The binder covered a largely helical surface of a DUF3775 domain-containing protein from Pseudomonadota, where leucine, valine and alanine side chains lay among many acidic ones. It was a 69-residue minibinder with two helices.

Target sequence: MLEVTTDKVAHVILRARELDVKTAAWDDDADSDDATSDAILEDRPDDATRQELREFLDSLNEDEQASLIALAWIGRGTYAPGELDEAIATAKTEHGNNPVDYLFGLPLLPDYLEDALDQLGYSVEEAEEGIVRRT

Starting binder, the first lead: SGAEEARRARRRRILEQWRALYRQFRQFVAYVDDVRAAVGRPSGAFRRMAKRTLRQFRAQFMSLLRQLP

The two are predicted to dock like this:
Amino acid sequence: MLEVTTDKVAHVILRARELDVKTAAWDDDADSDDATSDAILEDRPDDATRQELREFLDSLNEDEQASLIALAWIGRGTYAPGELDEAIATAKTEHGNNPVDYLFGLPLLPDYLEDALDQLGYSVEEAEEGIVRRT
Amino acid sequence: SGAEEARRARRRRILEQWRALYRQFRQFVAYVDDVRAAVGRPSGAFRRMAKRTLRQFRAQFMSLLRQLP
């Protein structure tokens, strides 16, 4: 059983996609010679978005964090939607130590979450509009 | 009720535009990635055009985000 509401999942989707858009504009500087780089950490336009998303994910309890990981696995195809309870239990066992770092390591996280909500029969559009449901 | 329904309708329209813009963004990123795979290191002119285009996407996304009720 999911322990995260659909509005929280939608918040993650929106913020992760915002971060994706901001990061793409800067990732194309791979040939940069930023040896003078003390200011780099403060100059990236995505810093506030990344920090907000991390703070949001950190504010979630263990069950909510495991639910997000389980959703990502369903969206990725690692688990079927009928295997949700197994995916949550595995997420707690394998990633309960650093669930937020794991989620940040998934480059397609927002697509996975969106697809998982759809597979479970939740309306992604209603969640994004602010209609709250437990997943 | 009527005011809340209007707010949801406005939010829905903005989010529809946001999702459409995000699909266009992902298509452009895929195009840039295809060029990189084909030639390794694209020209300076291509890289400058790609950066400009991505910054335009970012500005449009931020404009839509500011309009959310």
């Amino acid at each position: 059983m999911l322990e995260v509401t659909t509005d929280k999942v939608a918040h993650v989707i929106l913020r992760a996609r915002e971060l994706d858009v901001k990061t793409a504009a800067w990732d194309d500087d791979a040939d940069s010679d930023d040896a003078t780089s003390d200011a780099i950490l403060e100059d990236r336009p995505d810093d506030a978005t990344r920090q907000e998303l991390r703070e949001f994910l950190d504010s979630l309890n263990e069950d909510e964090q495991a639910s997000l990981i389980a959703l990502a696995w369903i969206g990725r195809g690692t688990y079927a939607p009928g295997e949700l309870d197994e995916a949550i239990a595995t997420a707690k066992t394998e990633h309960g130590n650093n669930p937020v770092d794991y989620l940040f390591g998934l480059p397609l996280l927002p697509d996975y979450l969106e697809d998982a909500l759809d597979q479970l029969g939740y309306s992604v559009e209603e969640a994004e509009e602010g209609i709250v449901r437990r997943t | 009720s009527g005011a809340e329904e209007a707010r949801r309708a406005r939010r829905r329209r903005i989010l529809e535009q946001w999702r459409a813009l995000y699909r266009q963004f992902r298509q452009f990123v895929a195009y840039v990635d295809d060029v990189r795979a084909a030639v390794g290191r694209p020209s300076g002119a291509f890289r400058r055009m790609a950066k400009r285009t991505l910054r335009q996407f970012r500005a449009q996304f931020m404009s839509l985000l500011r309009q959310l009720p």

All structures and outcomes described here were computed, and none was tested experimentally.

The first trial combined F25->A in helix 1 with K51->R in helix 2, and predicted binding was greatly reduced. In the current lead, F25 rested against target D20, V21 and A24, while K51 touched target D28 and formed a salt bridge with D29. The variant could not be placed reliably. Losing the aromatic ring was a plausible cause, but the swaps were not tested separately.

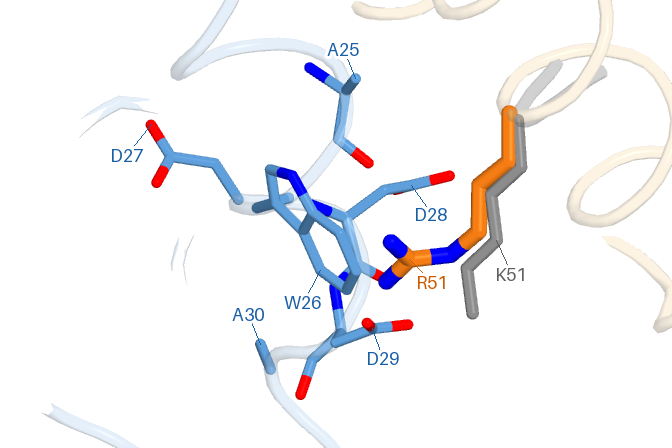
K51->R overlaid on the earlier pose near target D28 and D29, with the old side chain gray, the new one orange and target residues blue. Each close-up shows one of several predicted models, with close polar atoms joined by dashes; the text counts only contacts that most of the models share.

With L65->H in helix 2, the design underperformed in silico. The leucine had packed against target E18. The more polar histidine may have suited that spot less well, although no dependable pose was available to show how.

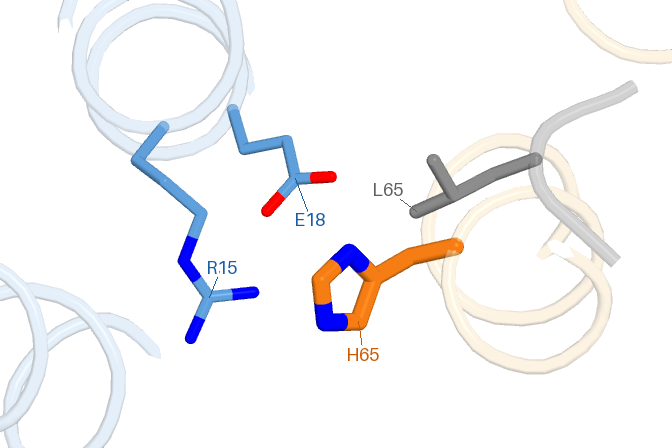
L65->H beside target R15 and E18.

Pairing R26->L with L54->V sharply reduced predicted binding. Binder R26, in helix 1, had formed a salt bridge with target D111, and L54, in helix 2, had covered target A24 and A25. The new binding mode was uncertain, and either the missing charge or valine's shorter reach could have been responsible.

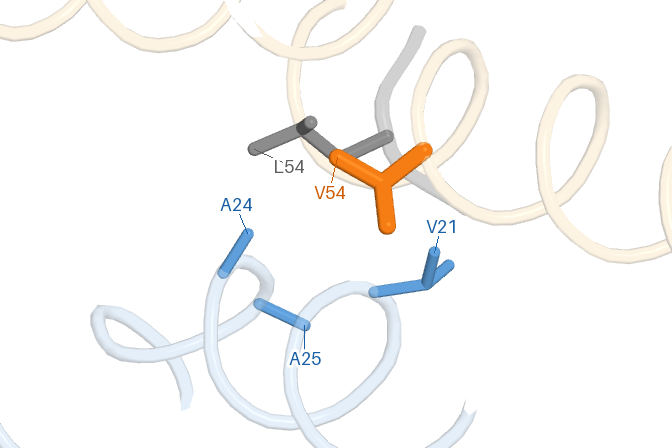
L54->V with target V21, A24 and A25.

The helix 1 swaps L15->F and E16->R improved predicted binding and were carried forward. Whereas leucine had packed only against target E128, phenylalanine also reached the hydrophobic L14 and I131. Binder E16 had lacked a steady contact and R16 only grazed target E125, but nearby binder R19 gained a salt bridge to that glutamate. Broader nonpolar packing and a charge better matched to the acidic surface may both have helped.

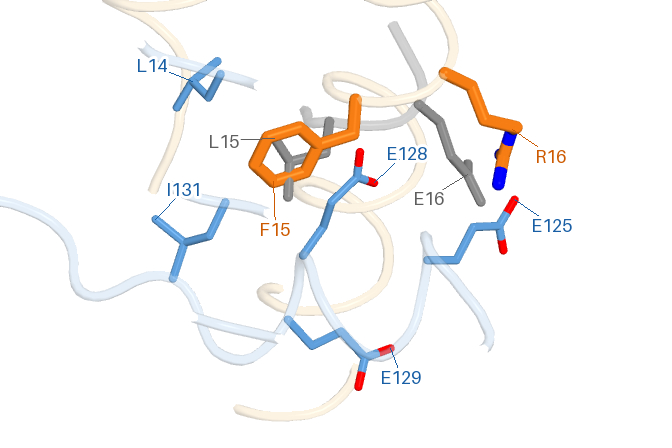
L15->F and E16->R near target L14, E125, E128 and I131.

Next, R58->V in helix 2 outperformed the current lead in silico and was kept. Both side chains lay against target V21 and K22, but valine met W26 where arginine had met P45. Binder R55 also gained packing against target W26 and a hydrogen bond to the backbone of A25. A compact, uncharged residue probably fitted better between the target's lysine and its hydrophobic neighbours.

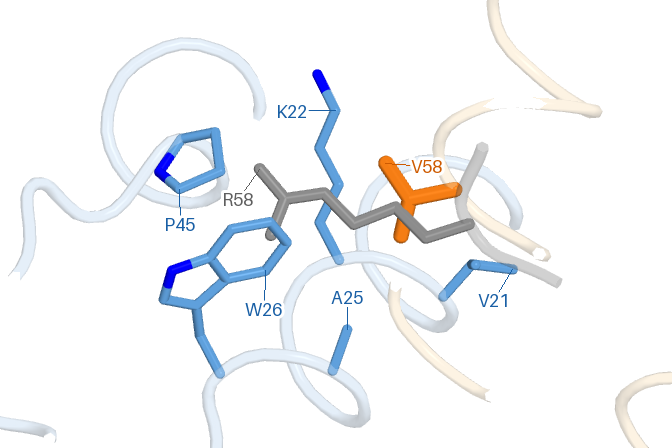
R58->V among target V21, K22, W26 and P45.

When W18->M and F61->Y were introduced together, predicted binding improved, and both entered the current lead. In helix 1, methionine kept tryptophan's contact with target L14 but gave up R17. From helix 2, tyrosine retained phenylalanine's packing against target V21, lay along R17 and E18, and hydrogen bonded to the backbone of L14. The smaller residue may have made room for the larger. Farther away, binder R47 engaged target D31 and D33.

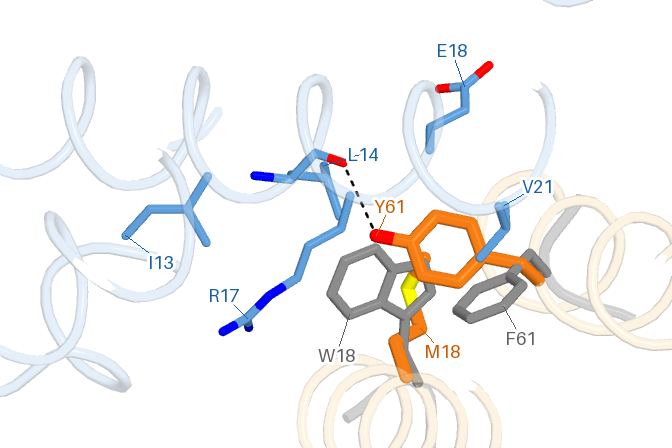
W18->M and F61->Y facing target L14, R17, E18 and V21.

A variant carrying Y22->Q and R47->Y underperformed by a wide margin in silico. Binder Y22, in helix 1, had spanned target R17, D20 and V21, with a hydrogen bond to D20. Binder R47, in helix 2, had bonded to the backbone of target D31 and paired with D33. The loss of the central ring or of the positive charge could have mattered, but the resulting pose was too uncertain to interpret.

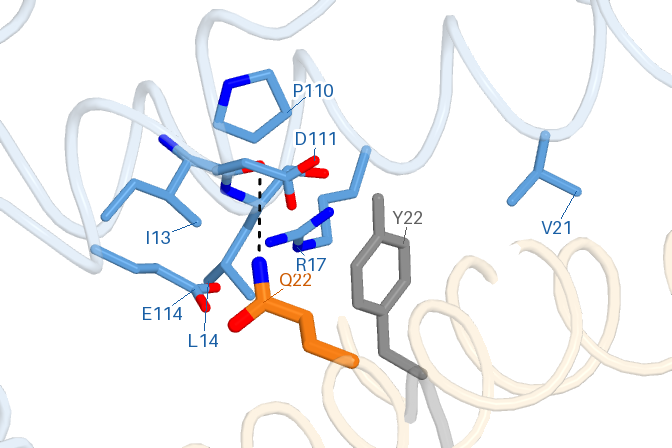
Y22->Q near target R17, V21 and D111.

On its own, Y61->N greatly reduced predicted binding. Asparagine merely brushed target E18, giving up tyrosine's packing against R17 and V21 and its bond to the L14 backbone. Binder R19 and R47 lost contacts too. This suggested that a small polar group could not replace a broad ring lying against the target helix.

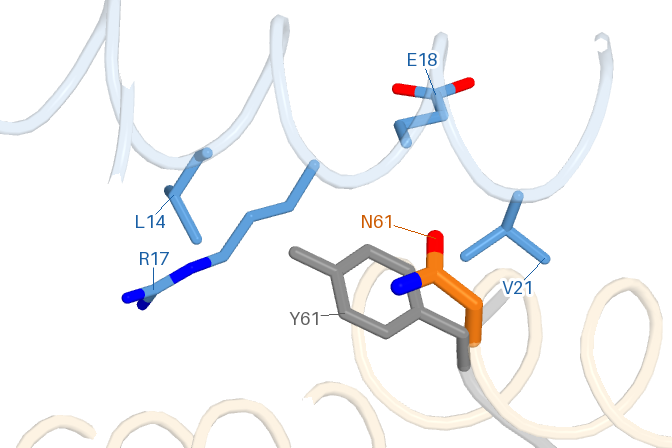
Y61->N with target L14, R17, E18 and V21.

The combination of E4->R and Y61->W outperformed the current lead in silico and replaced it. Binder position 4, in helix 1, made no steady contact before or after. Tryptophan packed against target L14, R17 and E18, exchanging tyrosine's backbone hydrogen bond for one to E18, while binder M62 and L65 lost some packing. The larger ring seemed the likelier contributor, although added positive charge could also have favored this acidic target.

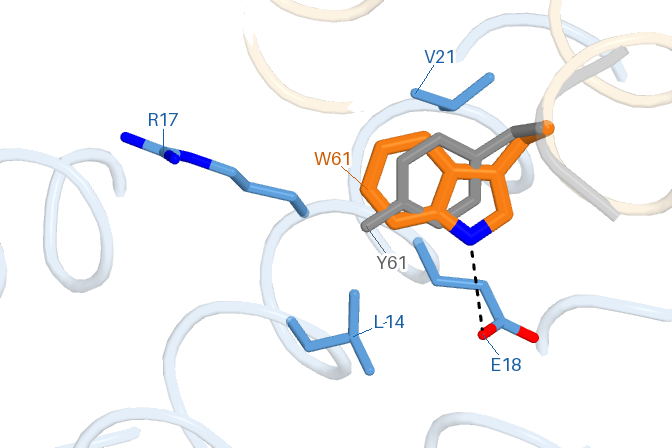
Y61->W against target L14, R17, E18 and V21.

After F15->L and R47->L, predicted binding was reduced. Binder position 15 lost target L14 and I131, keeping only E128, and position 47 traded a salt bridge with target D34 for packing against D31. This agreed with the earlier sign that phenylalanine suited position 15, though the lost charge may have shared the cost.

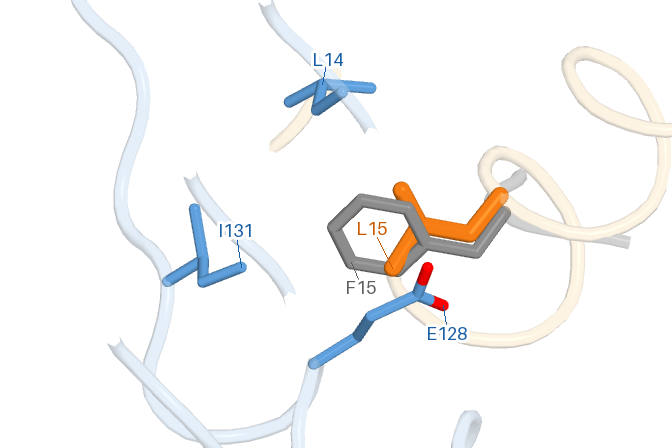
F15->L beside target L14, E128 and I131.

The helix 2 swaps R55->Q and V58->A left predicted binding essentially unchanged and were not retained. Glutamine lay against target A25 and W26 without arginine's backbone hydrogen bond or its salt bridge to E42. Alanine kept target V21 but lost K22 and W26. New packing of binder M62 against target E18 and K22 may have compensated.

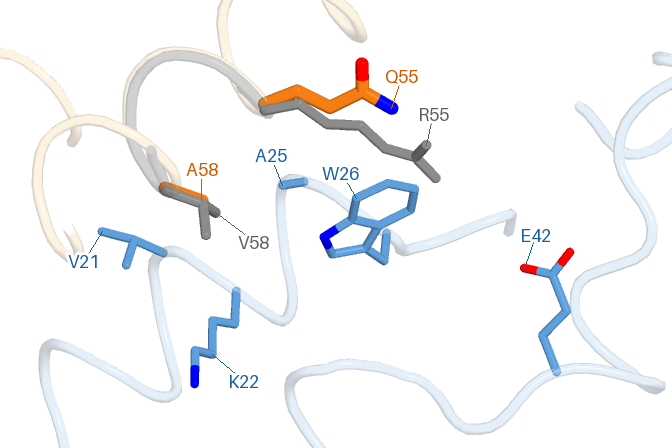
R55->Q and V58->A near target V21, K22, A25, W26 and E42.

For R36->I in helix 1, predicted binding was about the same, so the current lead stood. Arginine had only skimmed target A30, and isoleucine found no steady partner, suggesting that there was little to lose here.

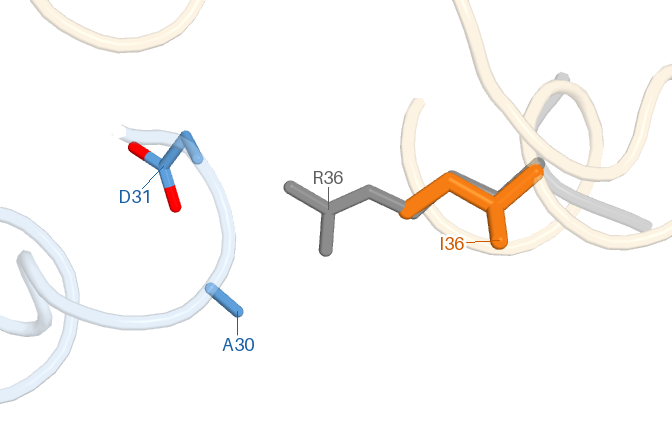
R36->I near target A30 and D31.

Introducing L54->W and L65->D gave a design that underperformed in silico. Where leucine had covered target A24 and A25, tryptophan met A24 and W26 and bonded to the V21 backbone. It may have displaced binder R55, which lost its contacts with target A25, W26 and E42. At binder position 65, aspartate replaced glancing contacts with salt bridges to target R15 and R133, but brought its negative charge close to E18.

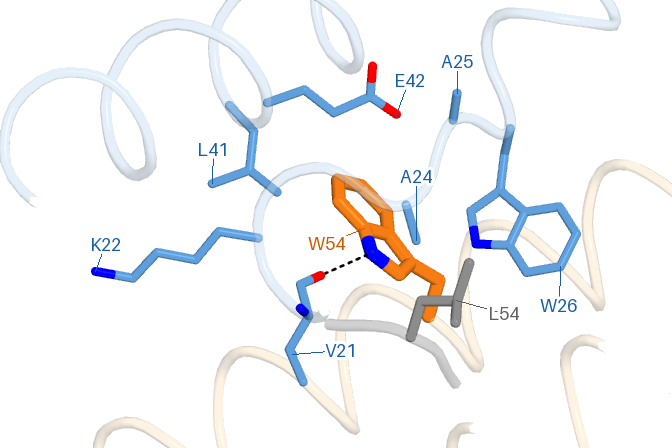
L54->W among target V21, A24, A25 and W26.

The trial of R19->N with F57->T reduced predicted binding. Binder R19 had formed salt bridges with target E125 and E128, whereas the shorter, neutral asparagine offered a hydrogen bond to E128. In helix 2, threonine packed against target V21, which phenylalanine had scarcely reached. The lost charge pairing was the more evident explanation, though it was not isolated.

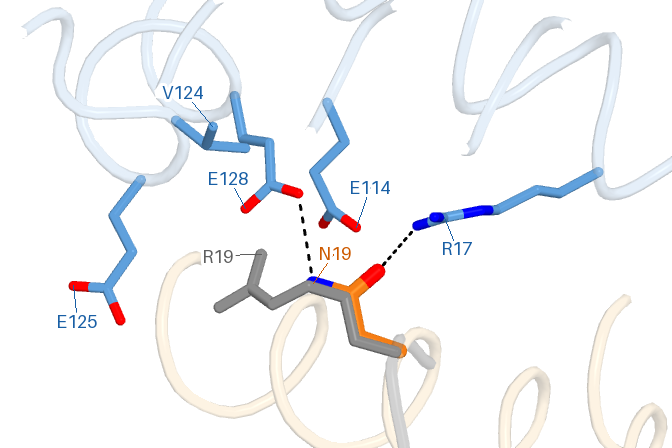
R19->N facing target E125 and E128.

With R16->K and R41->L, the design performed much like the current lead in silico and was set aside. Binder R16 had by then paired with target E125, and R41, in a loop, with target D33. Neither replacement held a steady contact, so these salt bridges appeared dispensable.

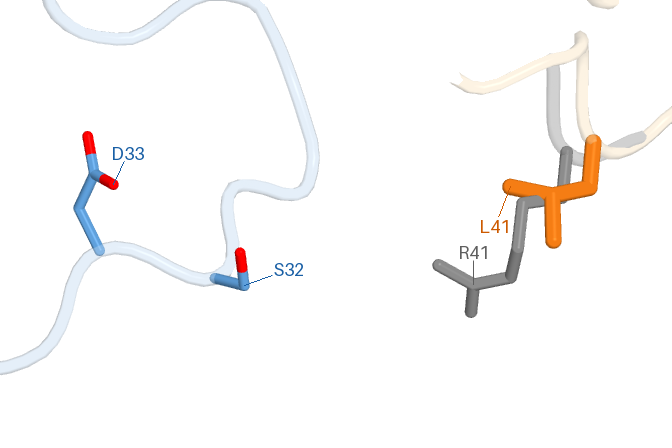
R41->L beside target S32 and D33.

At the binder's C-terminus, P69->E made no appreciable difference to predicted binding and was not adopted. Proline had no steady partner, and glutamate made only marginal contact with target T135. The hydrogen bond from binder W61 to target E18 disappeared, as in some other neutral trials, implying that it was not essential.

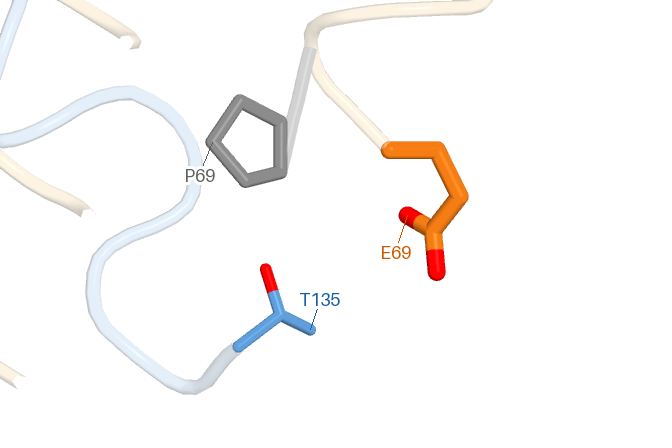
P69->E near target T135, with the old binder overlaid on the new pose.

The best design overall came from the ninth trial and far outperformed the start in silico. It differed from the start by E4->R, L15->F, E16->R, W18->M, R58->V and F61->W.

Final binder: SGAREARRARRRRIFRQMRALYRQFRQFVAYVDDVRAAVGRPSGAFRRMAKRTLRQFVAQWMSLLRQLP

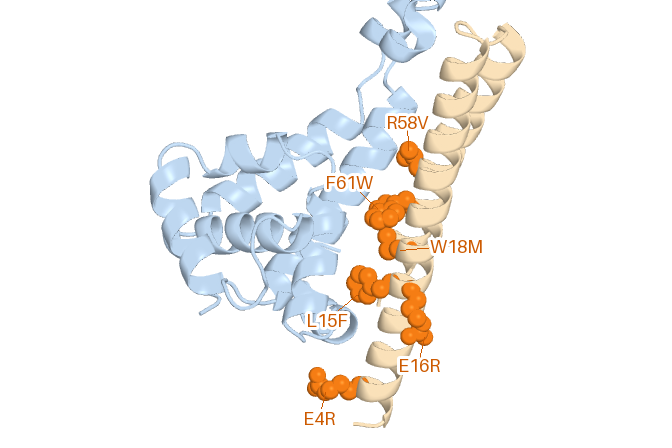
The final complex, with the target pale blue, the binder pale orange and side chains that differ from the start as orange spheres.

Taken together, the predictions favored a binder that laid aromatic and aliphatic side chains along the target helix from L14 to W26. The clearest preference was for a large aromatic residue at binder position 61, with tryptophan in the best design. Position 58 favored a small nonpolar residue over arginine. Paired swaps gave less direct support for aromatic residues at binder positions 15, 22 and 25, methionine at 18 and leucine at 54.

Around that core, the predictions leaned toward basic residues facing the target's carboxylates, notably binder R19, R26 and R47, although each was changed only alongside another residue. Binder positions 16, 36, 41, 55 and 69 tolerated the replacements tried. The changes to avoid, by these predictions, were shrinking the central aromatic residues, placing histidine or aspartate at 65, and crowding position 54 with a bulky ring.